# Fitting a nanobody to a DUF4440 domain, variant by variant

The target is a DUF4440 domain-containing protein from Lewinellaceae, and the binder is a nanobody of 121 residues.

Target: MLKKILLPAILLAATCACKNTTQPTSGPDPQPTTTPAQDQAAAQQLIQDIFDNVWSGTDTSYVSRYQTEDFVLLEHGEIWTNDTIRNYQLRKLANARPDQDRRLNSFDFFRAEQNGDEIWMAYHNRGHWVNTEGDTTFSMGWLESAVAKRYEEGWKLRMMHSTRLPR

Starting binder: QVQLQESGGGLVQAGGSLRLSCTYSGQTSSIGAVGWFRQAPGKERETVATIDWFDGETQYADAVKGRFTISRDNAKDTVYLEMNSLKPEDTAVYYCASMGGPVALGGWTNWGQGTQVTVSS

Co-folded model of the target and the binder:
Amino acid sequence: MLKKILLPAILLAATCACKNTTQPTSGPDPQPTTTPAQDQAAAQQLIQDIFDNVWSGTDTSYVSRYQTEDFVLLEHGEIWTNDTIRNYQLRKLANARPDQDRRLNSFDFFRAEQNGDEIWMAYHNRGHWVNTEGDTTFSMGWLESAVAKRYEEGWKLRMMHSTRLPR
Amino acid sequence: QVQLQESGGGLVQAGGSLRLSCTYSGQTSSIGAVGWFRQAPGKERETVATIDWFDGETQYADAVKGRFTISRDNAKDTVYLEMNSLKPEDTAVYYCASMGGPVALGGWTNWGQGTQVTVSS
């Protein structure tokens, strides 16, 4: 009689195996080849690379390199997609001048939390515009959050929220 | 998109004053900053003064500090450049430009057509 009452406990034991299964990957049964610290550094470098090559650049090929197909930027009631960003890059290229100021961004990450192949980040972002003589002519600040995801081809940004800050 | 139109340029004697106006319209909620720029013949365009849309912070080129003042009048949708103690070296085409506030719009992407300022000795 006690053993028949323990049959519900067998059902509870059967459920525990599903919670800790690792997701299968394509290819051999891999162990992680990177540490969490290396993954977070790569995701932070991804943010720098996106600002340098996508938002401050004009080469549209970087959009798909660094951003997922469904990427969105949310800022001040606007939605930016990869298509919107590529159109912006092409408009910049059409109006480019050799003497135009260049934007340089720097970041101060104060949150980074990894859950498997996703990293959530929050950071300050400061932009400086420099002229051809190296002088800063303008600056802006933002408070931002972003989610990066690891794919077979590398880390890509899935989304970013951004808002303006005082200097 | 933001549209910009300059006015108030002209001929003035050295030591004189002018006020330039930059009227803005269109998608003005996206403005992050407005700036005044100038280009003299045979020279590269340079930043003169900027005003941040968020906190009202201003910046000036060293050559114009103490002589020029940038200001904003929201009621008239206008940014001004007050130019005092003008010198022949201030002779240039003056442009206003706007910068987006969104992180994706990182650059002076909207420009006026320019207004000529000529300072005679």
């Amino acid at each position: 009689m006690l053993k028949k009452i323990l049959l519900p406990a067998i059902l509870l034991a059967a459920t525990c195996a599903c919670k800790n299964t690792t997701q299968p990957t394509s290819g051999p049964d891999p162990q992680p080849t990177t540490t969490p610290a290396q993954d977070q550094a790569a995701a932070q470098q991804l943010i720098q690379d996106i600002f340098d090559n996508v938002w401050s650049g004009t080469d549209t090929s970087y959009v798909s390199r660094y951003q997922t197909e469904d990427f969105v930027l949310l800022e001040h009631g606007e939605i930016w997609t990869n298509d919107t960003i590529r159109n912006y890059q092409l408009r910049k290229l059409a109006n480019a001048r050799p003497d135009q100021d260049r934007r340089l961004n720097s970041f101060d990450f104060f949150r980074a939390e990894q859950n498997g192949d996703e990293i959530w980040m929050a950071y300050h972002n400061r932009g400086h515009w420099v002229n051809t003589e190296g002088d800063t002519t303008f600056s802006m600040g933002w408070l931002e959050s972003a989610v990066a995801k690891r794919y077979e081809e590398g880390w890509k940004l899935r989304m970013m929220h951004s808002t303006r800050l005082p200097r | 998109q933001v549209q910009l139109q300059e006015s108030g340029g002209g001929l003035v004697q050295a030591g004189g004053s002018l006020r330039l106006s930059c009227t803005y319209s269109g998608q003005t909620s996206s403005i992050g900053a407005v700036g005044w720029f100038r280009q003299a013949p045979g020279k590269e365009r340079e930043t003169v003064a900027t005003i941040d849309w968020f906190d009202g912070e201003t910046q000036y080129a060293d050559a114009v500090k103490g002589r020029f003042t940038i200001s904003r009048d929201n009621a008239k949708d206008t940014v001004y450049l007050e130019m005092n103690s003008l010198k022949p070296e201030d002779t240039a085409v003056y442009y206003c430009a706007s910068m987006g506030g969104p992180v994706a719009l990182g650059g002076w992407t909207n420009w006026g057509q320019g207004t000529q300022v000529t300072v005679s000795s």

Residues are numbered straight along each chain. Every structure here is computed, and each outcome reflects how favorably a structure prediction model rates the interface, not a measurement.

In the starting model, the binder's third loop (CDR3) does much of the work. M99 packs on the target's W129 and F138, V103 reaches the target's F51 and E75, and A104 and G106 each make a backbone hydrogen bond to the target's Y88. In CDR2, D52 forms a salt bridge with the target's R164, while F54 packs on its R164, L165 and P166. The site is therefore a mix of greasy, aromatic surface and charged residues.

Each variant below is compared with the template, meaning the best design so far.

## S30G/D52W/L105Q/G106Q

Weaker or stronger: the binder with S30G/D52W/L105Q/G106Q? D52 packs on the target's F138 and pairs with its R164. S30 only grazes the target's E78 and L105 its Y88, while G106 holds Y88 through its backbone.

Prediction: Weaker, by a wide margin. The model settles on no reliable pose, so there are no new contacts to read. One likely factor is that tryptophan has no charge to replace D52's salt bridge, though the four swaps can't be separated. The template stays as it was.

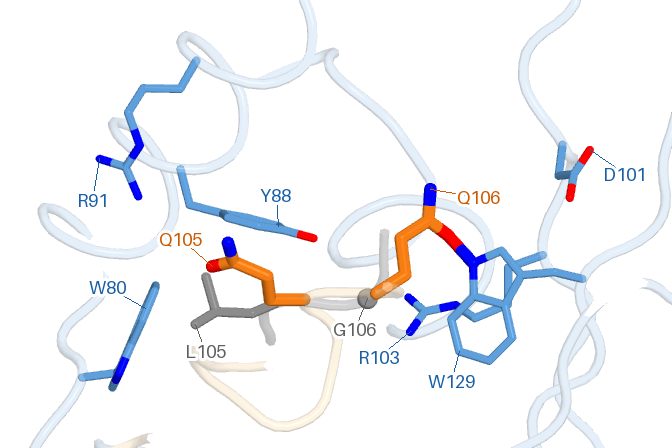
L105Q and G106Q in close-up, with old side chains gray, new ones orange and target residues, including Y88, W80 and R103, in blue. Throughout, dashed lines are the polar contacts of just the one model drawn; the text follows the consensus of the predictions, so the two can differ.

## Q59Y/G101S/L105Q/G106R

Any binding benefit from Q59Y/G101S/L105Q/G106R? Q59 lightly touches the target's T137, F138, S139 and R167. G101 and L105 have only slight contact, with the target's E75 and Y88 respectively, and G106 makes its backbone bond to Y88.

Prediction: None; the set is a liability. Again the modelled pose is too uncertain to interpret. A long, charged arginine may be too much where glycine sat, but that is only an inference from a bundle of four. The template is unchanged.

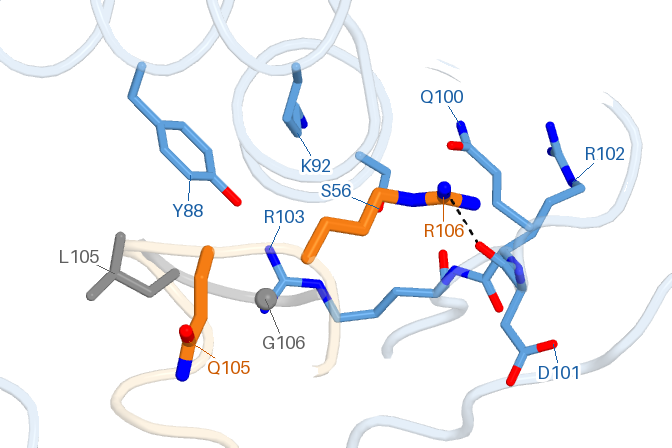
L105Q and G106R in close-up, with the target's Y88, K92, Q100 and R103 among the residues drawn.

## S29F/F54L/P102S/A104P

Could S29F/F54L/P102S/A104P give the binder a tighter hold on the target? S29 has no steady contact, and P102 just reaches the target's E75. F54 packs on the target's R164, L165 and P166, and A104 offers a backbone hydrogen bond to its Y88.

Prediction: Yes, a tighter hold. P104 keeps the bond to Y88 and now packs on the target's W55, L73 and W80. S102 packs on E75, L54 covers the same three residues as F54 did, and F29 adds only a light touch on E78. The extra nonpolar contact from proline against aromatic residues probably helps, but no single swap is isolated. All four carry forward.

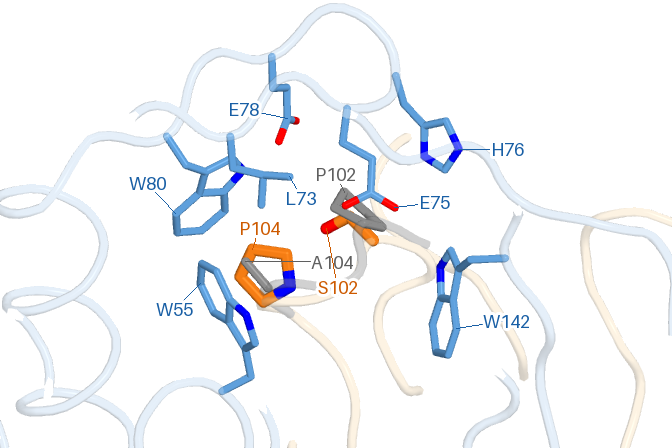
A104P and P102S in close-up, beside the target's W55, L73, E75 and W80.

## L54F/M99G/S102P/P104A

How does L54F/M99G/S102P/P104A compare with the template? Three of these swaps restore starting residues at positions whose contacts were just described. The fourth, M99G, removes a side chain that packs on the target's W129, F138 and M140.

Prediction: It probably underperforms the template, and badly. No dependable pose emerges. Glycine has no side chain to fill methionine's place against those nonpolar residues, a plausible part of the loss, although the other three swaps could contribute. The template stands.

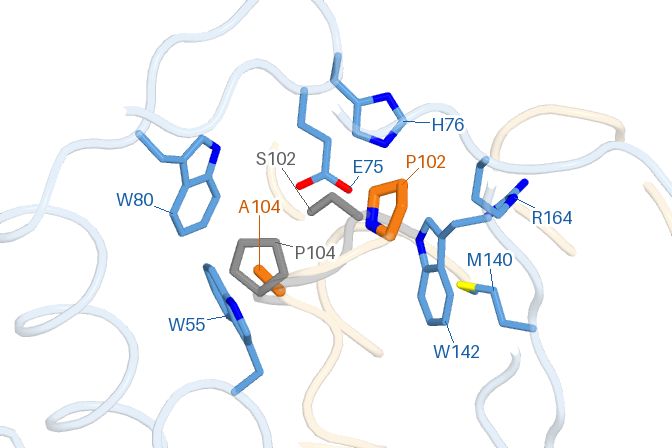
P104A and S102P in close-up, with the target's W55, E75, W80 and W142 among the residues drawn.

## G101A/P104A

Weaker or stronger: the binder with G101A/P104A? G101 makes a backbone hydrogen bond to the target's W142. P104 packs on the target's W55, L73 and W80 and bonds through its backbone to Y88.

Prediction: Neither; the two are about level. A101 keeps the W142 bond. A104 still packs on W55 and W80 but loses L73 and the Y88 bond. Elsewhere, the binder's S102 gains a hydrogen bond to the target's E75, which may offset some of that loss. Proline at 104 therefore looks useful but not clearly essential. The swaps are not carried forward.

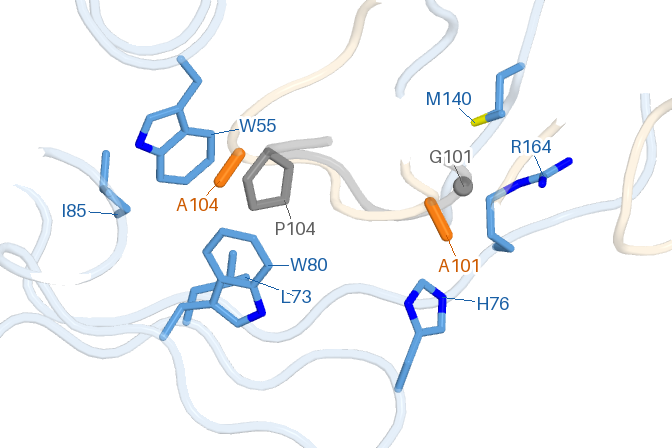
P104A and G101A in close-up, near the target's W55, L73, W80 and R164.

## T50A/G106A

Any binding benefit from T50A/G106A? T50 packs on the target's F138, and G106 has only light contact with its Y88, R103 and W129.

Prediction: Yes, a benefit. A50 still packs on F138. A106 now packs on the target's W129 and W142, and its backbone hydrogen-bonds to R103. A small nonpolar side chain suits these aromatic neighbors, a reasonable explanation at 106, though T50A came along with it. Both swaps join the template.

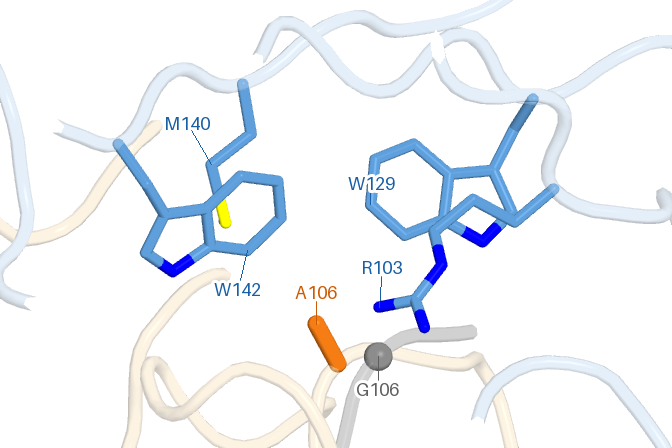
G106A in close-up, with the target's R103, W129, M140 and W142.

## F29S/L54G

Could F29S/L54G give the binder a tighter hold on the target? F29 has no steady contact in this template, while L54 packs on the target's R164, L165 and P166.

Prediction: No, a looser hold. S29 remains without steady contact, and G54 merely grazes P166 and R167. The binder's D55 and E57 also lose their contacts with the target's R167. Since residue 29 touches little either way, the missing leucine side chain is the likelier cause, but the pair doesn't prove it. L54 stays, as does F29.

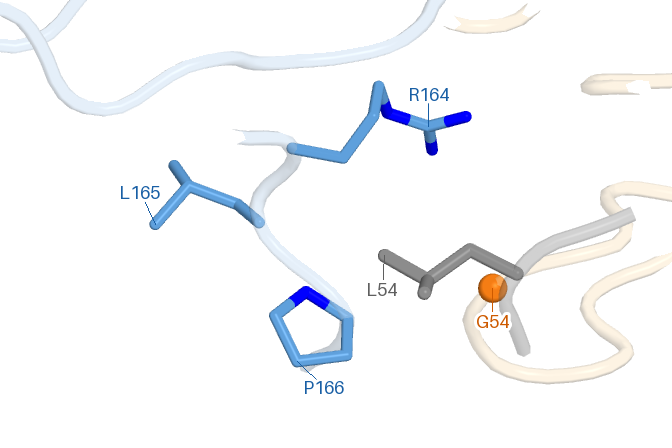
L54G in close-up, against the target's R164, L165 and P166.

## L105K/A106M

How does L105K/A106M compare with the template? L105 packs on the target's W80 and Y88. A106 packs on W129 and W142 and bonds through its backbone to R103.

Prediction: It probably underperforms the template by a large margin. Yet the modelled contacts look rich: K105 forms salt bridges with the target's E75 and E144, and M106 packs on W55, W80 and Y88. Those gains don't explain the drop. What disappears includes A106's packing on W129 and W142, and R45's backbone bond to D99. The template is kept.

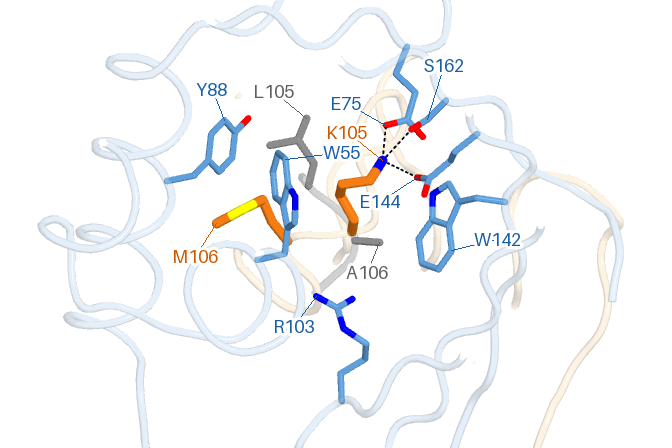
A106M and L105K in close-up, with the old binder laid onto the new pose, near the target's W55, E75, Y88 and E144.

## D52N/V103T

Weaker or stronger: the binder with D52N/V103T? D52 packs on the target's F138 and has its salt bridge with R164. V103 packs on the target's F51, W55, E75 and W142, with backbone hydrogen bonds to E75 and R103.

Prediction: Weaker, by a lot. N52 only brushes M140 and R167. T103 keeps both backbone bonds and gains hydrogen bonds to the target's E144 and S162, but no longer packs on E75 or W142. Asparagine is similar in size to aspartate but uncharged, so losing the R164 salt bridge is a likely cost. V103T may add to it. Neither swap is adopted.

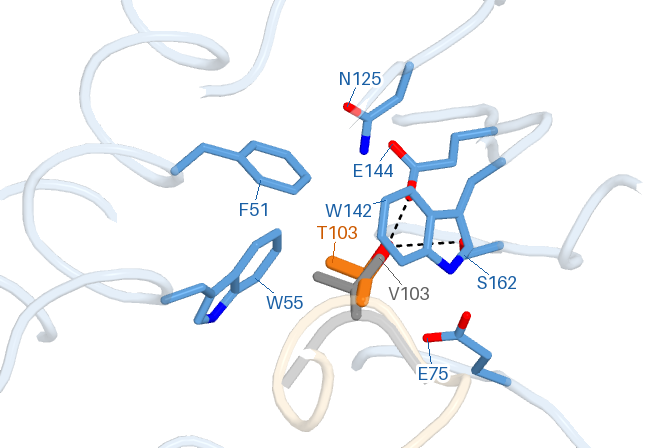
V103T in close-up, among the target's F51, W55, E75, W142 and E144.

## I51V/L54G/L105E/G107K

Any binding benefit from I51V/L54G/L105E/G107K? L54 packs on the target's R164, L165 and P166, and L105 on its W80 and Y88. I51 and G107 have faint contact with F138 and W129.

Prediction: None; the set is a serious liability. G54 and E105 barely reach their old partners, while V51 and K107 have no steady contact. Trading two leucines for a glycine and a charged glutamate probably costs nonpolar packing, but the shares can't be divided. The template doesn't change.

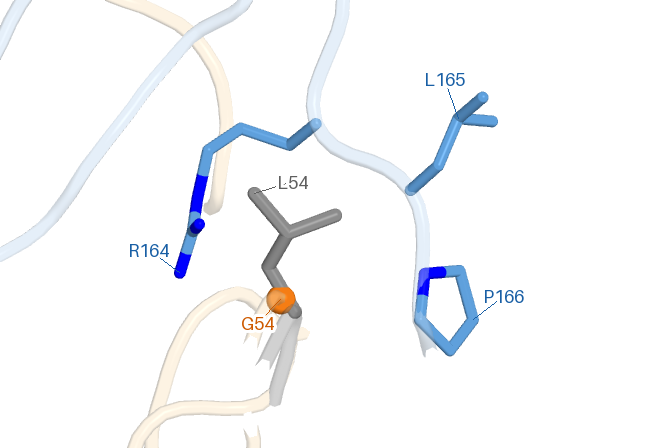
L54G in close-up, with the old binder laid onto the new pose, near the target's R164, L165 and P166.

## I51Q/G101S

Could I51Q/G101S give the binder a tighter hold on the target? I51 just touches the target's F138, and G101 makes its backbone bond to W142.

Prediction: No, the hold stays similar. Q51 touches F138 as lightly as before. S101 retains the W142 bond and adds packing on the target's R164, a small gain that doesn't register clearly. Serine is compact enough to be tolerated here. The template keeps I51 and G101.

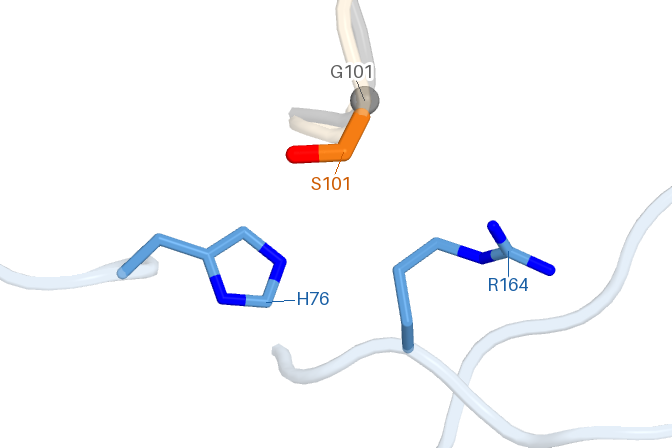
G101S in close-up, beside the target's H76 and R164.

## A33M/D52L/E57P/L105Y

How does A33M/D52L/E57P/L105Y compare with the template? A33 packs on the target's F138, D52 pairs with R164, E57 packs on R167, and L105 packs on W80 and Y88.

Prediction: It probably underperforms the template by a wide margin. The model finds no trustworthy pose. Leucine can't carry D52's charge, and proline can't carry E57's, so weaker attraction to the target's arginines is a fair guess. With four swaps together, it remains a guess. None is kept.

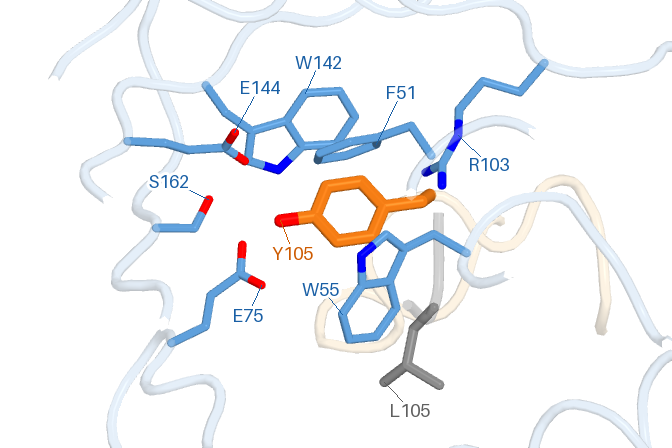
L105Y in close-up, with the variant laid onto the earlier design's pose, near the target's F51, W55, E75 and W142.

## A33Y/G101W

Weaker or stronger: the binder with A33Y/G101W? A33 packs on the target's F138, and G101 holds W142 through its backbone.

Prediction: Weaker, and by a large step. Y33 looks productive, packing on the target's F138 and M140 and hydrogen-bonding to R164. W101 packs on H76 but gives up the W142 bond, and the binder's R45 and T47 lose theirs to D99 and D101. Two bulky aromatics replacing very small residues may disturb the fit. The template remains.

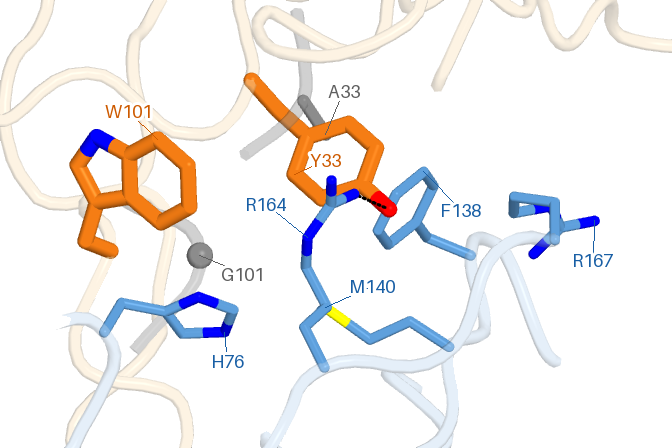
G101W and A33Y in close-up, around the target's H76, F138, M140 and R164.

## G101S/G107R

Any binding benefit from G101S/G107R? G101 has its backbone bond to the target's W142, and G107 barely meets W129.

Prediction: Yes, a benefit. S101 keeps the W142 bond, packs on R164 and hydrogen-bonds to H76. R107 forms a salt bridge with the target's D99 and a hydrogen bond to Y88, despite sitting near the like-charged K92. Opposite charges make R107 a plausible contributor, especially as G101S brought no clear gain alongside I51Q. Both swaps carry forward.

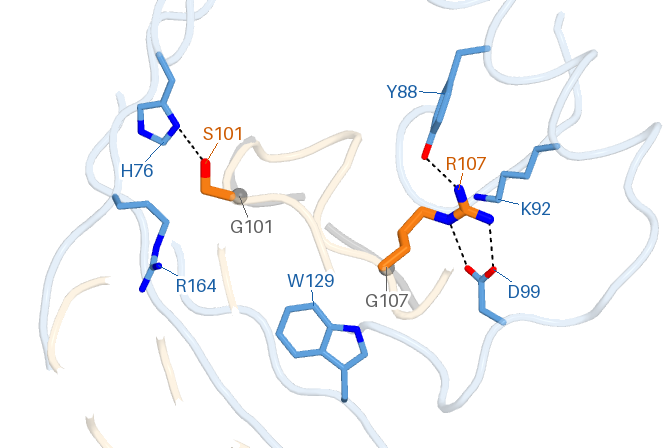
G101S and G107R in close-up, with the target's H76, Y88, K92, D99 and R164.

## D52Y/S101A

Could D52Y/S101A give the binder a tighter hold on the target? D52 forms the salt bridge with the target's R164. S101 bonds to H76, packs on R164 and makes the backbone bond to W142.

Prediction: No, a much looser hold. Y52 packs on the target's F138 and M140 but has no charge for R164. A101 keeps all but the H76 bond. The pose also shifts, and the binder's F37 and R45 lose contact with Q100. The missing salt bridge is a likely cause, though S101A isn't ruled out. The template stays.

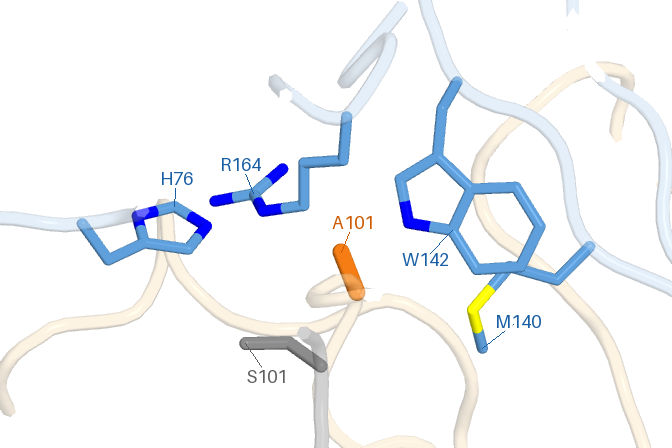
S101A in close-up, with the target's H76, M140, W142 and R164.

## The overall best

The best design is the template that gained G101S/G107R. It differs from the start by S29F, T50A, F54L, G101S, P102S, A104P, G106A and G107R, and its predicted binding is far stronger.

Final binder: QVQLQESGGGLVQAGGSLRLSCTYSGQTFSIGAVGWFRQAPGKERETVAAIDWLDGETQYADAVKGRFTISRDNAKDTVYLEMNSLKPEDTAVYYCASMGSSVPLARWTNWGQGTQVTVSS

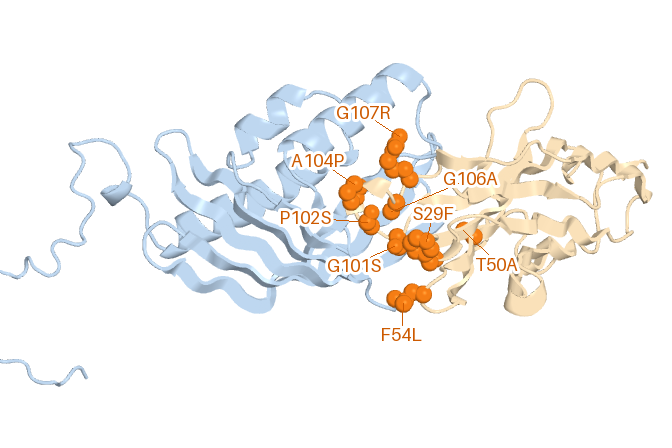
The whole final complex, with the target pale blue, the binder pale orange and the side chains that differ from the start shown as orange spheres.

## What this target wants from a binder

The predictions favor a negative charge at binder position 52, facing the target's R164. Tryptophan, asparagine, leucine and tyrosine there all appear in much weaker variants, though always with other swaps. At 54, a leucine against R164, L165 and P166 is favored, and glycine looks poor in both of its trials.

In CDR3, M99, V103 and L105 supply nonpolar contact to a largely aromatic surface. Every replacement tried at these positions falls in a losing set, so polar or charged swaps are a risk there, even when they seem to add bonds. Position 106 favors a small side chain: alanine fares well, while glutamine, arginine and methionine all sit in weaker variants. Position 101 tolerates alanine or serine, but tryptophan looks too large. Proline at 104 adds packing, yet alanine nearly matches it in one pairing.

At 107, arginine is favored near the target's D99, whereas lysine appears only in a losing set, so positive charge alone may not be enough. At 33, the small alanine is the safer choice against F138. The broad lesson is to keep the charge at 52, keep the CDR3 packing nonpolar, and avoid bulk where the binder sits close.